Client: The target is an RNA-binding S4 domain-containing protein from Alphaproteobacteria: MRIDRFLFFIRLVKSRTLAQGIVAEGRIRIDGRRAAKPSEEVREGSVIALPLRGEVRVIRVLTLPKRRGPPAEARAHYDEIPANVSQENGGD

The starting antibody Fv, numbered sequentially along its heavy (H:) and light (L:) chains, is: VH: EVQLLESGGGLVQPGGSLRLSCAASGFTVSDYIMSWVRQAPGKGLEWVSAIVPGTDTTYYADSVKGRFTISRDNSKNTLYLQMNSLRAEDTAVYYCAKRDNLRFYWGQGTLVTVSS VL: DIQMTQSPSSLSASVGDRVTITCRASQSIEFYLNWYQQKPGKAPKLLIYAASNLQSGVPSRFSGSGSGTDFTLTISSLQPEDFATYYCQQTYGPPSFTFGQGTKVEIK

Predicted starting complex, target first:
Amino acid sequence: MRIDRFLFFIRLVKSRTLAQGIVAEGRIRIDGRRAAKPSEEVREGSVIALPLRGEVRVIRVLTLPKRRGPPAEARAHYDEIPANVSQENGGD
Amino acid sequence: EVQLLESGGGLVQPGGSLRLSCAASGFTVSDYIMSWVRQAPGKGLEWVSAIVPGTDTTYYADSVKGRFTISRDNSKNTLYLQMNSLRAEDTAVYYCAKRDNLRFYWGQGTLVTVSS
Amino acid sequence: DIQMTQSPSSLSASVGDRVTITCRASQSIEFYLNWYQQKPGKAPKLLIYAASNLQSGVPSRFSGSGSGTDFTLTISSLQPEDFATYYCQQTYGPPSFTFGQGTKVEIK
Repeated sequence: MRIDRFLFFIRLVKSRTLAQGIVAEGRIRIDGRRAAKPSEEVREGSVIALPLRGEVRVIRVLTLPKRRGPPAEARAHYDEIPANVSQENGGD
Repeated sequence: EVQLLESGGGLVQPGGSLRLSCAASGFTVSDYIMSWVRQAPGKGLEWVSAIVPGTDTTYYADSVKGRFTISRDNSKNTLYLQMNSLRAEDTAVYYCAKRDNLRFYWGQGTLVTVSS
Repeated sequence: DIQMTQSPSSLSASVGDRVTITCRASQSIEFYLNWYQQKPGKAPKLLIYAASNLQSGVPSRFSGSGSGTDFTLTISSLQPEDFATYYCQQTYGPPSFTFGQGTKVEIK
């Protein structure tokens, strides 16, 4: 699933245009690596680091959403990782 | 306040059927990964089943595949476990659990006894 | 399904002892591991989430460590109220959320 669509469906960003802009700024990491394109793939188990509202948030994808559902449904597709947790198993 | 209340446990004969219910309050059941966990008397915790929001994809432990069905009724905000072809080894306290960001929240459990 | 193996199955210790319980996953679960304490007749109580994060209201003598396949729960100074059975659970799922078989901690 494209990262720009994923971020929109899980309600971390308000629009796909905003999601595309954040990716184009080079501020998103997928599995520890910088995402180069809004079309980069997100899979179950992917670890995404992104800047939102002045802080870096780290999430792990549990399942891929089929739609932009209600806020609680959106939150069920990922876990938010506490800032003090090691990321060594999320990728290279 | 989040609350999970299991019911429908009881005594049933081997080969019989039983449906467990988990009434939820303080959240919408269809918005979360929901799970059943059981514990046989004097034994450890065993994960049984889960259901994923949106797609309603279901998962089962090998010990219950083909016999148990997890489902939910969104109009009643209730999770179900339909248990068929019950065996003595299915005797356990059954807990309903809600997944919310790295954690599970548990109900109080309901006892199922499978005995002649 | 990911199998979780705890060691030891039981142990006896004195108040003030350092207690260590281990949990091994059959494949990498990164840091997606929870530890629970369960007392007779009670639902399990969460102690540690994401391998090392102390749940609110849990005493600081409890700590968790490890990642990948090998994990440890440590009680730095055992207290009388710590007699219980302890379980690990992988939370790497879906498609499963399996538990270790438990470790019973008894006082000498």

Consultant: Every structure and outcome here is a computed prediction, with no experiment behind it.

Client: For the first step, say whether L:Y49P hurts or helps binding.

Consultant: It is predicted to hurt badly, leaving no reliable binding pose. This framework tyrosine has no steady contact with the target, so lost contacts don't explain it. Proline restricts the backbone and may distort the neighboring CDR-L2.

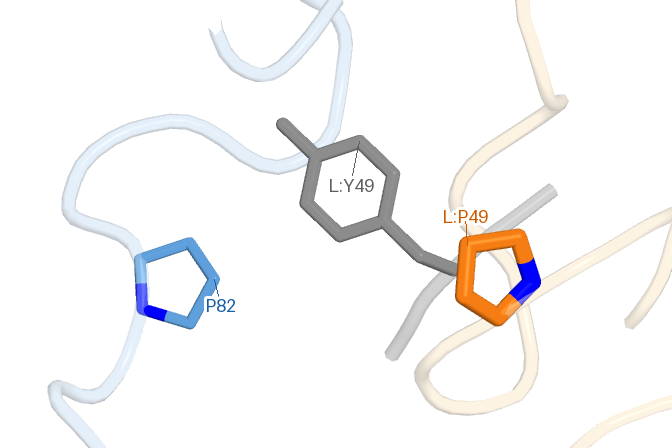
L:Y49P near target P82, with the old side chain gray, the new one orange and target residues blue. These views use one predicted model apiece and draw its polar contacts as dashes; the text goes by what most predictions agree on, which may be fewer bonds.

Client: Should I expect H:D31Y to leave binding intact, or change it?

Consultant: Expect a change for the better, making this the best design so far. In CDR-H1, the aspartate rests against the target's helical A72 and E73, putting two negative charges close together. Tyrosine touches the same residues with a neutral ring, which probably relieves that repulsion.

The pose also shifts. H:Y32 meets target A76, L:Y32 meets I81, and L:S52 hydrogen-bonds to N84, while H:P53 leaves A76, H:T55 leaves K66, and L:Y92 stops packing against R60.

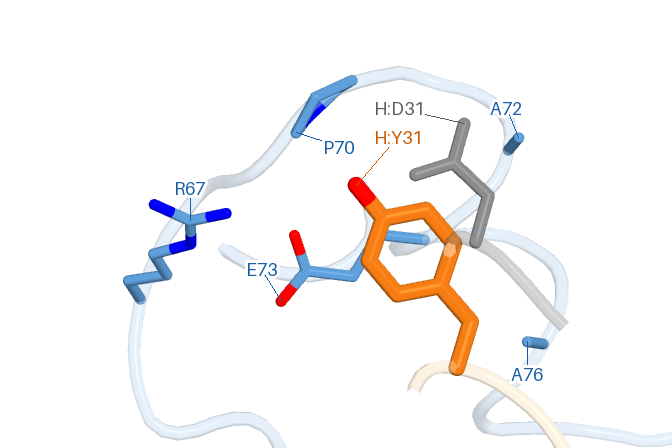
H:D31Y with target R67, P70, A72, E73 and A76.

Client: Would L:S52D be a step backward?

Consultant: Yes, predicted binding worsens sharply, and no dependable pose emerges. The CDR-L2 serine hydrogen-bonds to target N84. Aspartate is larger, is charged and cannot donate a hydrogen bond as a hydroxyl does, and any of these could spoil the fit.

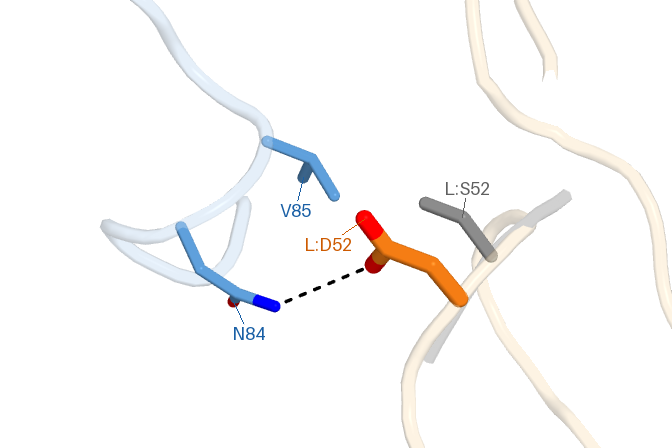
L:S52D with target N84 and V85.

Client: Rate L:N53M as positive, negative, or null for affinity.

Consultant: Null, most likely, so we keep the asparagine. It lies in CDR-L2 against target P82, and methionine extends that contact to N84 and V85. L:Y92 packs against R60 again, but the hydrogen bond from L:S52 to N84 disappears. The gains and the loss may cancel.

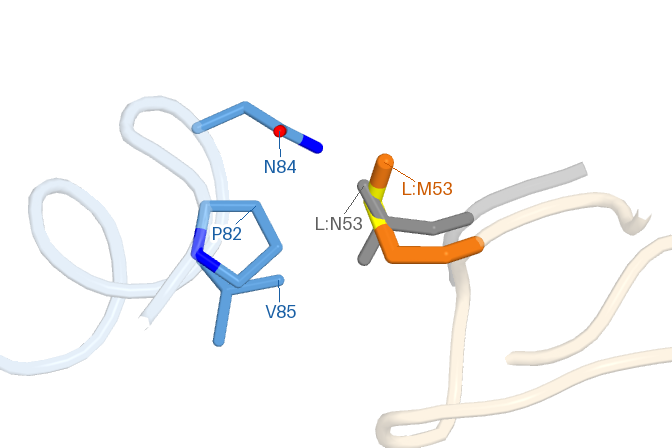
L:N53M with target P82, N84 and V85.

Client: Does L:Y32D strengthen binding?

Consultant: No, predicted binding gets much weaker, without a credible pose. The CDR-L1 tyrosine lies against target R60 and I81. An acid might seem a good partner for arginine, but aspartate is short and offers isoleucine little nonpolar surface. The ring's breadth probably matters more.

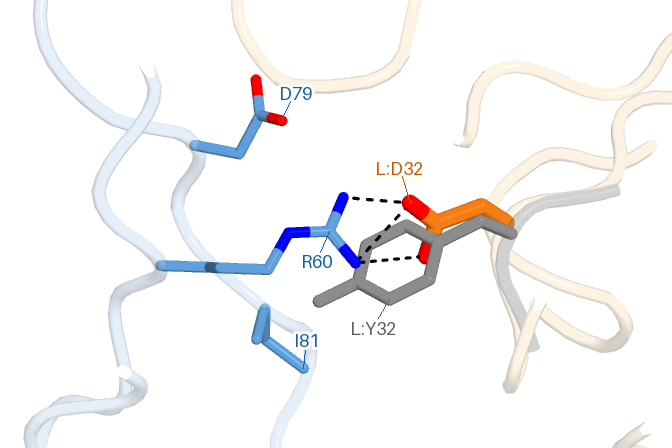
L:Y32D with target R60, D79 and I81.

Client: If we make H:R99K, do we lose affinity?

Consultant: Yes, predicted affinity falls. This CDR-H3 arginine forms a salt bridge with target D79 and presses against L62, despite the positive R60 nearby. Lysine keeps the bridge but loses L62. H:L102 also loses its backbone hydrogen bond to D79, and L:Y32 leaves I81. The heavy chain's shifted contacts, now including P70, A72 and T63, don't appear to compensate. Charge alone seems insufficient here.

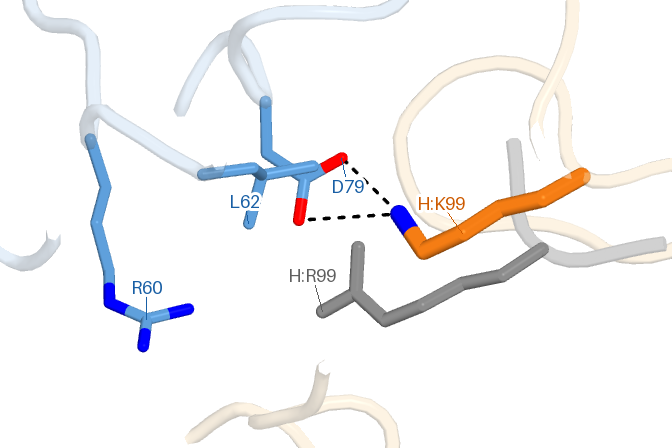
H:R99K with target R60, L62 and D79.

Client: Say whether H:R99V hurts or helps.

Consultant: It hurts severely in the prediction, and the binder finds no convincing placement. Valine removes the like charge near target R60, but it is short and cannot form the salt bridge with D79, which is probably the greater cost.

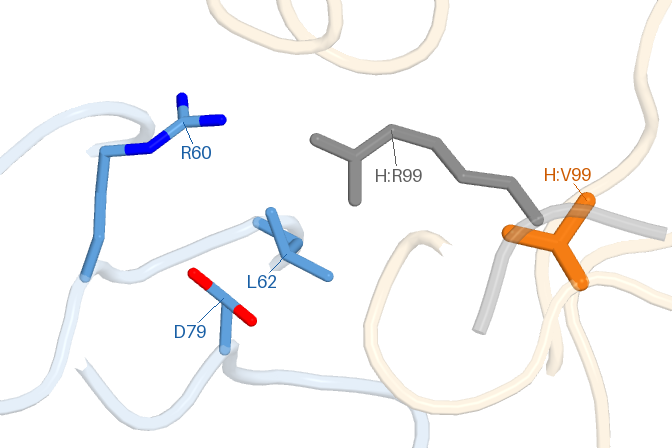
H:R99V with target R60, L62 and D79.

Client: Should I expect H:R99L to leave binding intact, or change it?

Consultant: Expect a large change for the worse, again with no reliable pose. Leucine could in principle pack against target L62, but it has no charge for D79. Together, the mutations here suggest that the positive charge anchors the binder and that arginine's reach and flat tip improve the fit.

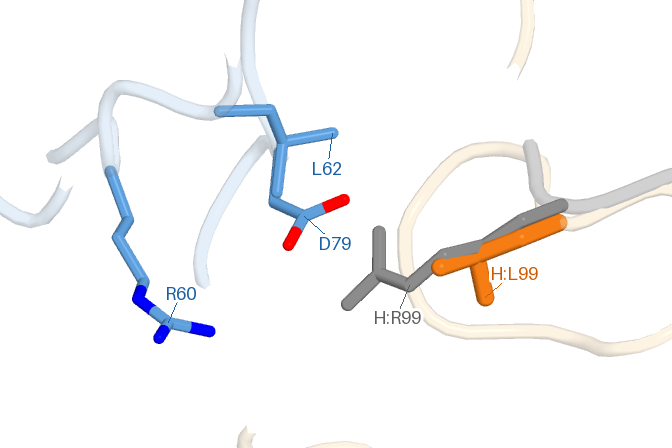
H:R99L with target R60, L62 and D79, the variant laid onto the earlier design's pose.

Client: Would L:A50I be a step backward?

Consultant: Yes, a large one, with no trustworthy pose predicted. The small CDR-L2 alanine sits against target P82. Isoleucine is also nonpolar, but its branched bulk probably has no room there.

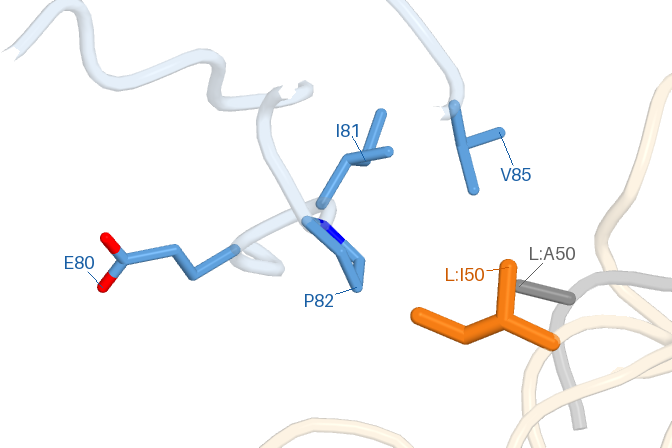
L:A50I with target E80, I81, P82 and V85.

Client: Rate H:L102F as positive, negative, or null for affinity.

Consultant: Strongly negative, most likely, as no dependable complex is predicted. The CDR-H3 leucine nestles against target D79 and P82 while its backbone hydrogen-bonds to D79. A larger, rigid ring may push the loop away and disrupt both the packing and the bond.

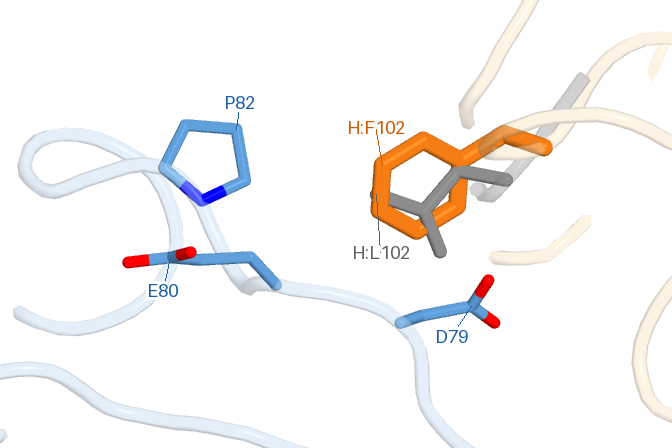
H:L102F with target D79, E80 and P82.

Client: Does H:N101Q strengthen binding?

Consultant: Yes, it strengthens predicted binding, and it joins H:D31Y in the best design so far. The CDR-H3 asparagine touches target E80 and hydrogen-bonds to its backbone. Glutamine, one carbon longer, bonds to the backbone of R75, Y78 and E80 and packs against R75 and D79. Next door, H:D100 gains a salt bridge with R75, although L:F31 loses touch with N89. The extra reach seems to let the amide tie into the target where a helix gives way to a strand.

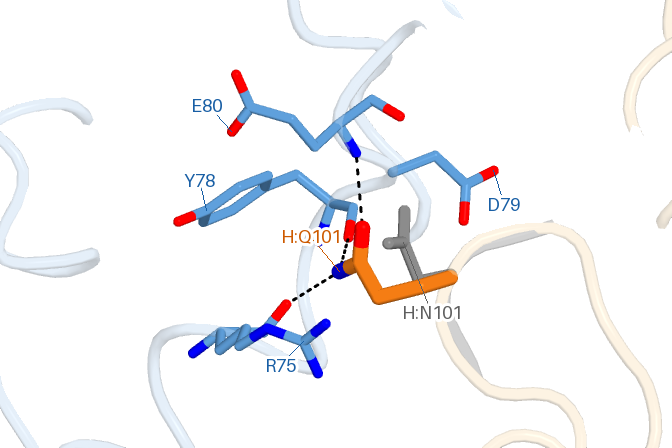
H:N101Q with target R75, Y78, D79 and E80.

Client: If we make L:P95L, do we lose affinity?

Consultant: Yes, affinity is expected to fall. The CDR-L3 proline has no steady target contact, and leucine only grazes E44 and T63. H:P53 leaves T63, while H:V52 reaches it, H:I33 meets L62 and H:Y31 meets P70. These exchanges don't clearly explain the decline, but proline may be holding the loop in shape.

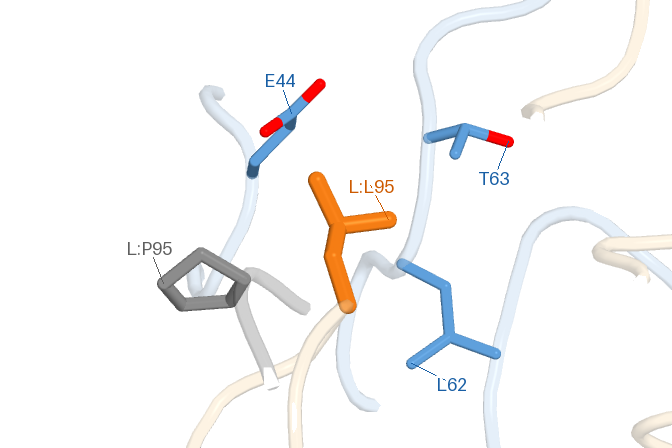
L:P95L with target E44, L62 and T63, the old binder laid onto the new pose.

Client: Say whether H:Y31D hurts or helps.

Consultant: It is predicted to hurt a great deal. Restoring aspartate keeps the contact with target A72 but replaces packing against E73 with a close pair of like charges. H:D100 loses its salt bridge with R75, H:Y32 leaves A76, and contacts around L62 and T63 rearrange. The tyrosine's modelled advantage therefore holds with H:Q101 in place too.

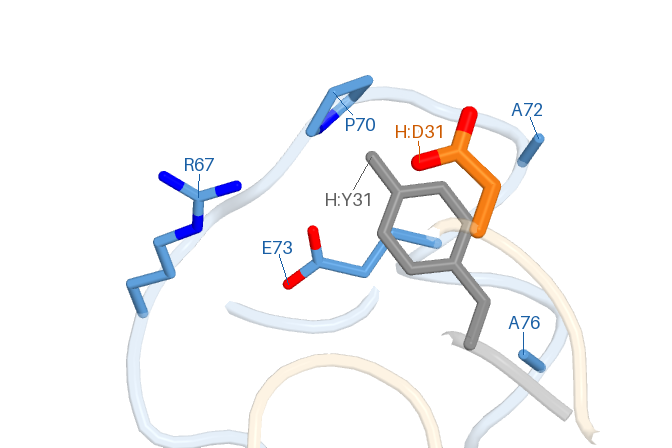
H:Y31D with target R67, P70, A72, E73 and A76.

Client: Should I expect H:Y32R to leave binding intact, or change it?

Consultant: Expect it to get much worse. This CDR-H1 tyrosine covers target A76, whereas arginine hydrogen-bonds to the backbone of A72. Target T63 passes from H:P53 to H:V52, and both the H:D100 salt bridge with R75 and the H:L102 backbone bond to D79 vanish. The ring on the helix may help keep CDR-H3 seated.

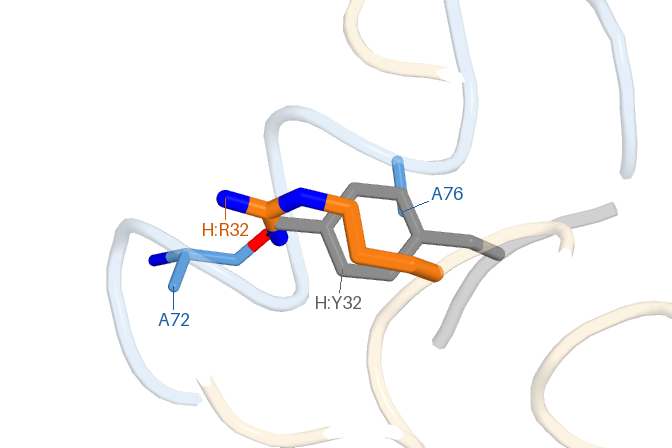
H:Y32R with target A72 and A76.

Client: Would H:T55S be a step backward?

Consultant: No, the prediction is more like standing still, and threonine stays. At this CDR-H2 position, neither residue makes steady contact with the target in the current pose, so dropping a methyl group probably matters little.

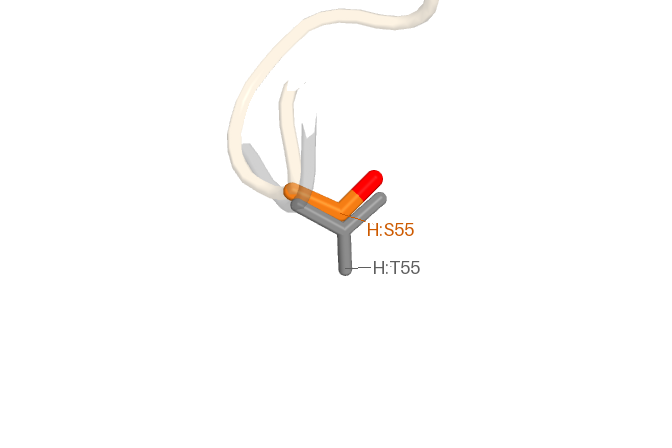
H:T55S, with no target residue close enough to be drawn.

Client: Rate L:F31Y as positive, negative, or null for affinity.

Consultant: Most likely negative, by a wide margin. The CDR-L1 phenylalanine rests on the hydrophobic target residues I81 and V85. Tyrosine keeps both and adds N89, but L:Y32 leaves I81, H:Q101 stops packing against R75, and H:D100 loses its salt bridge there. Accommodating the hydroxyl may nudge the binder enough to loosen the heavy chain's hold.

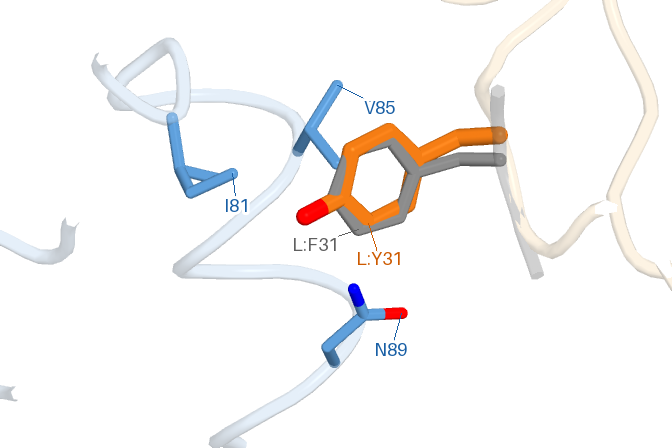
L:F31Y with target I81, V85 and N89.

Client: Does L:G93K strengthen binding?

Consultant: No, modelled binding gets far weaker. The CDR-L3 glycine just brushes target R60, and lysine makes no lasting contact. H:P53 leaves T63, and H:L102 loses its backbone bond to D79. The cause is uncertain: the loop may need glycine's backbone freedom, or a positive charge may be unwelcome near R60.

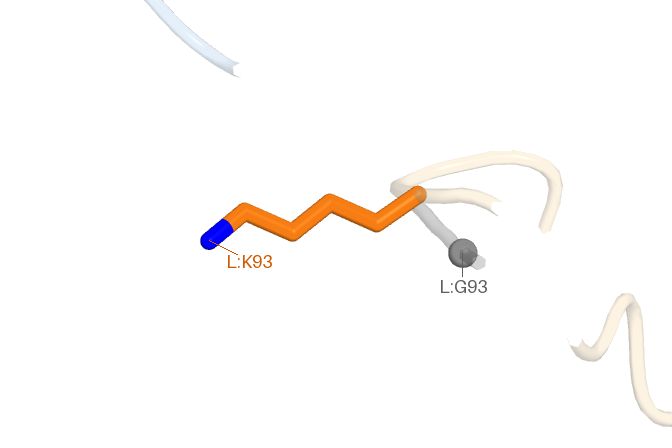
L:G93K, with no target residue close enough to be drawn.

Client: Which design is best overall?

Consultant: The one carrying H:D31Y/H:N101Q, which has a confidently modelled interface and is predicted to bind far better than the start: VH: EVQLLESGGGLVQPGGSLRLSCAASGFTVSYYIMSWVRQAPGKGLEWVSAIVPGTDTTYYADSVKGRFTISRDNSKNTLYLQMNSLRAEDTAVYYCAKRDQLRFYWGQGTLVTVSS VL: DIQMTQSPSSLSASVGDRVTITCRASQSIEFYLNWYQQKPGKAPKLLIYAASNLQSGVPSRFSGSGSGTDFTLTISSLQPEDFATYYCQQTYGPPSFTFGQGTKVEIK

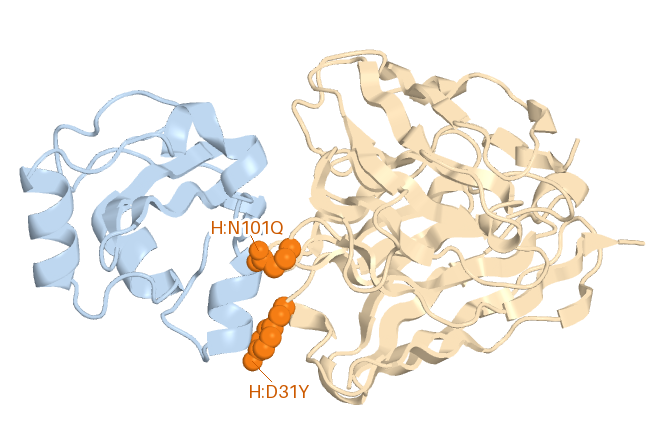
The whole final complex, with the target pale blue, the binder pale orange and side chains that differ from the start as orange spheres.

Client: What does this target want from a binder?

Consultant: The predictions favor a CDR-H3 closely fitted to the target from R75 to P82. That means arginine at H:99 for D79 and L62, a long amide at H:101 for the target's backbone, and leucine at H:102 against D79 and P82. H:D100 adds a salt bridge with R75.

They also favor aromatic rings on either side: tyrosines at H:31 and H:32 over A72, E73 and A76, phenylalanine at L:31 on I81 and V85, and tyrosine at L:32 on R60 and I81. Small residues suit L:50, against P82, and L:52, where serine bonds to N84. L:53 and H:55 tolerate the substitutions tried.

They argue against an acid facing E73, charges in place of the interface tyrosines or L:S52, an uncharged H:99, and extra bulk at L:31, L:50 or H:102. They also favor keeping L:Y49, L:G93 and L:P95, which hardly touch the target but may shape the loops that do.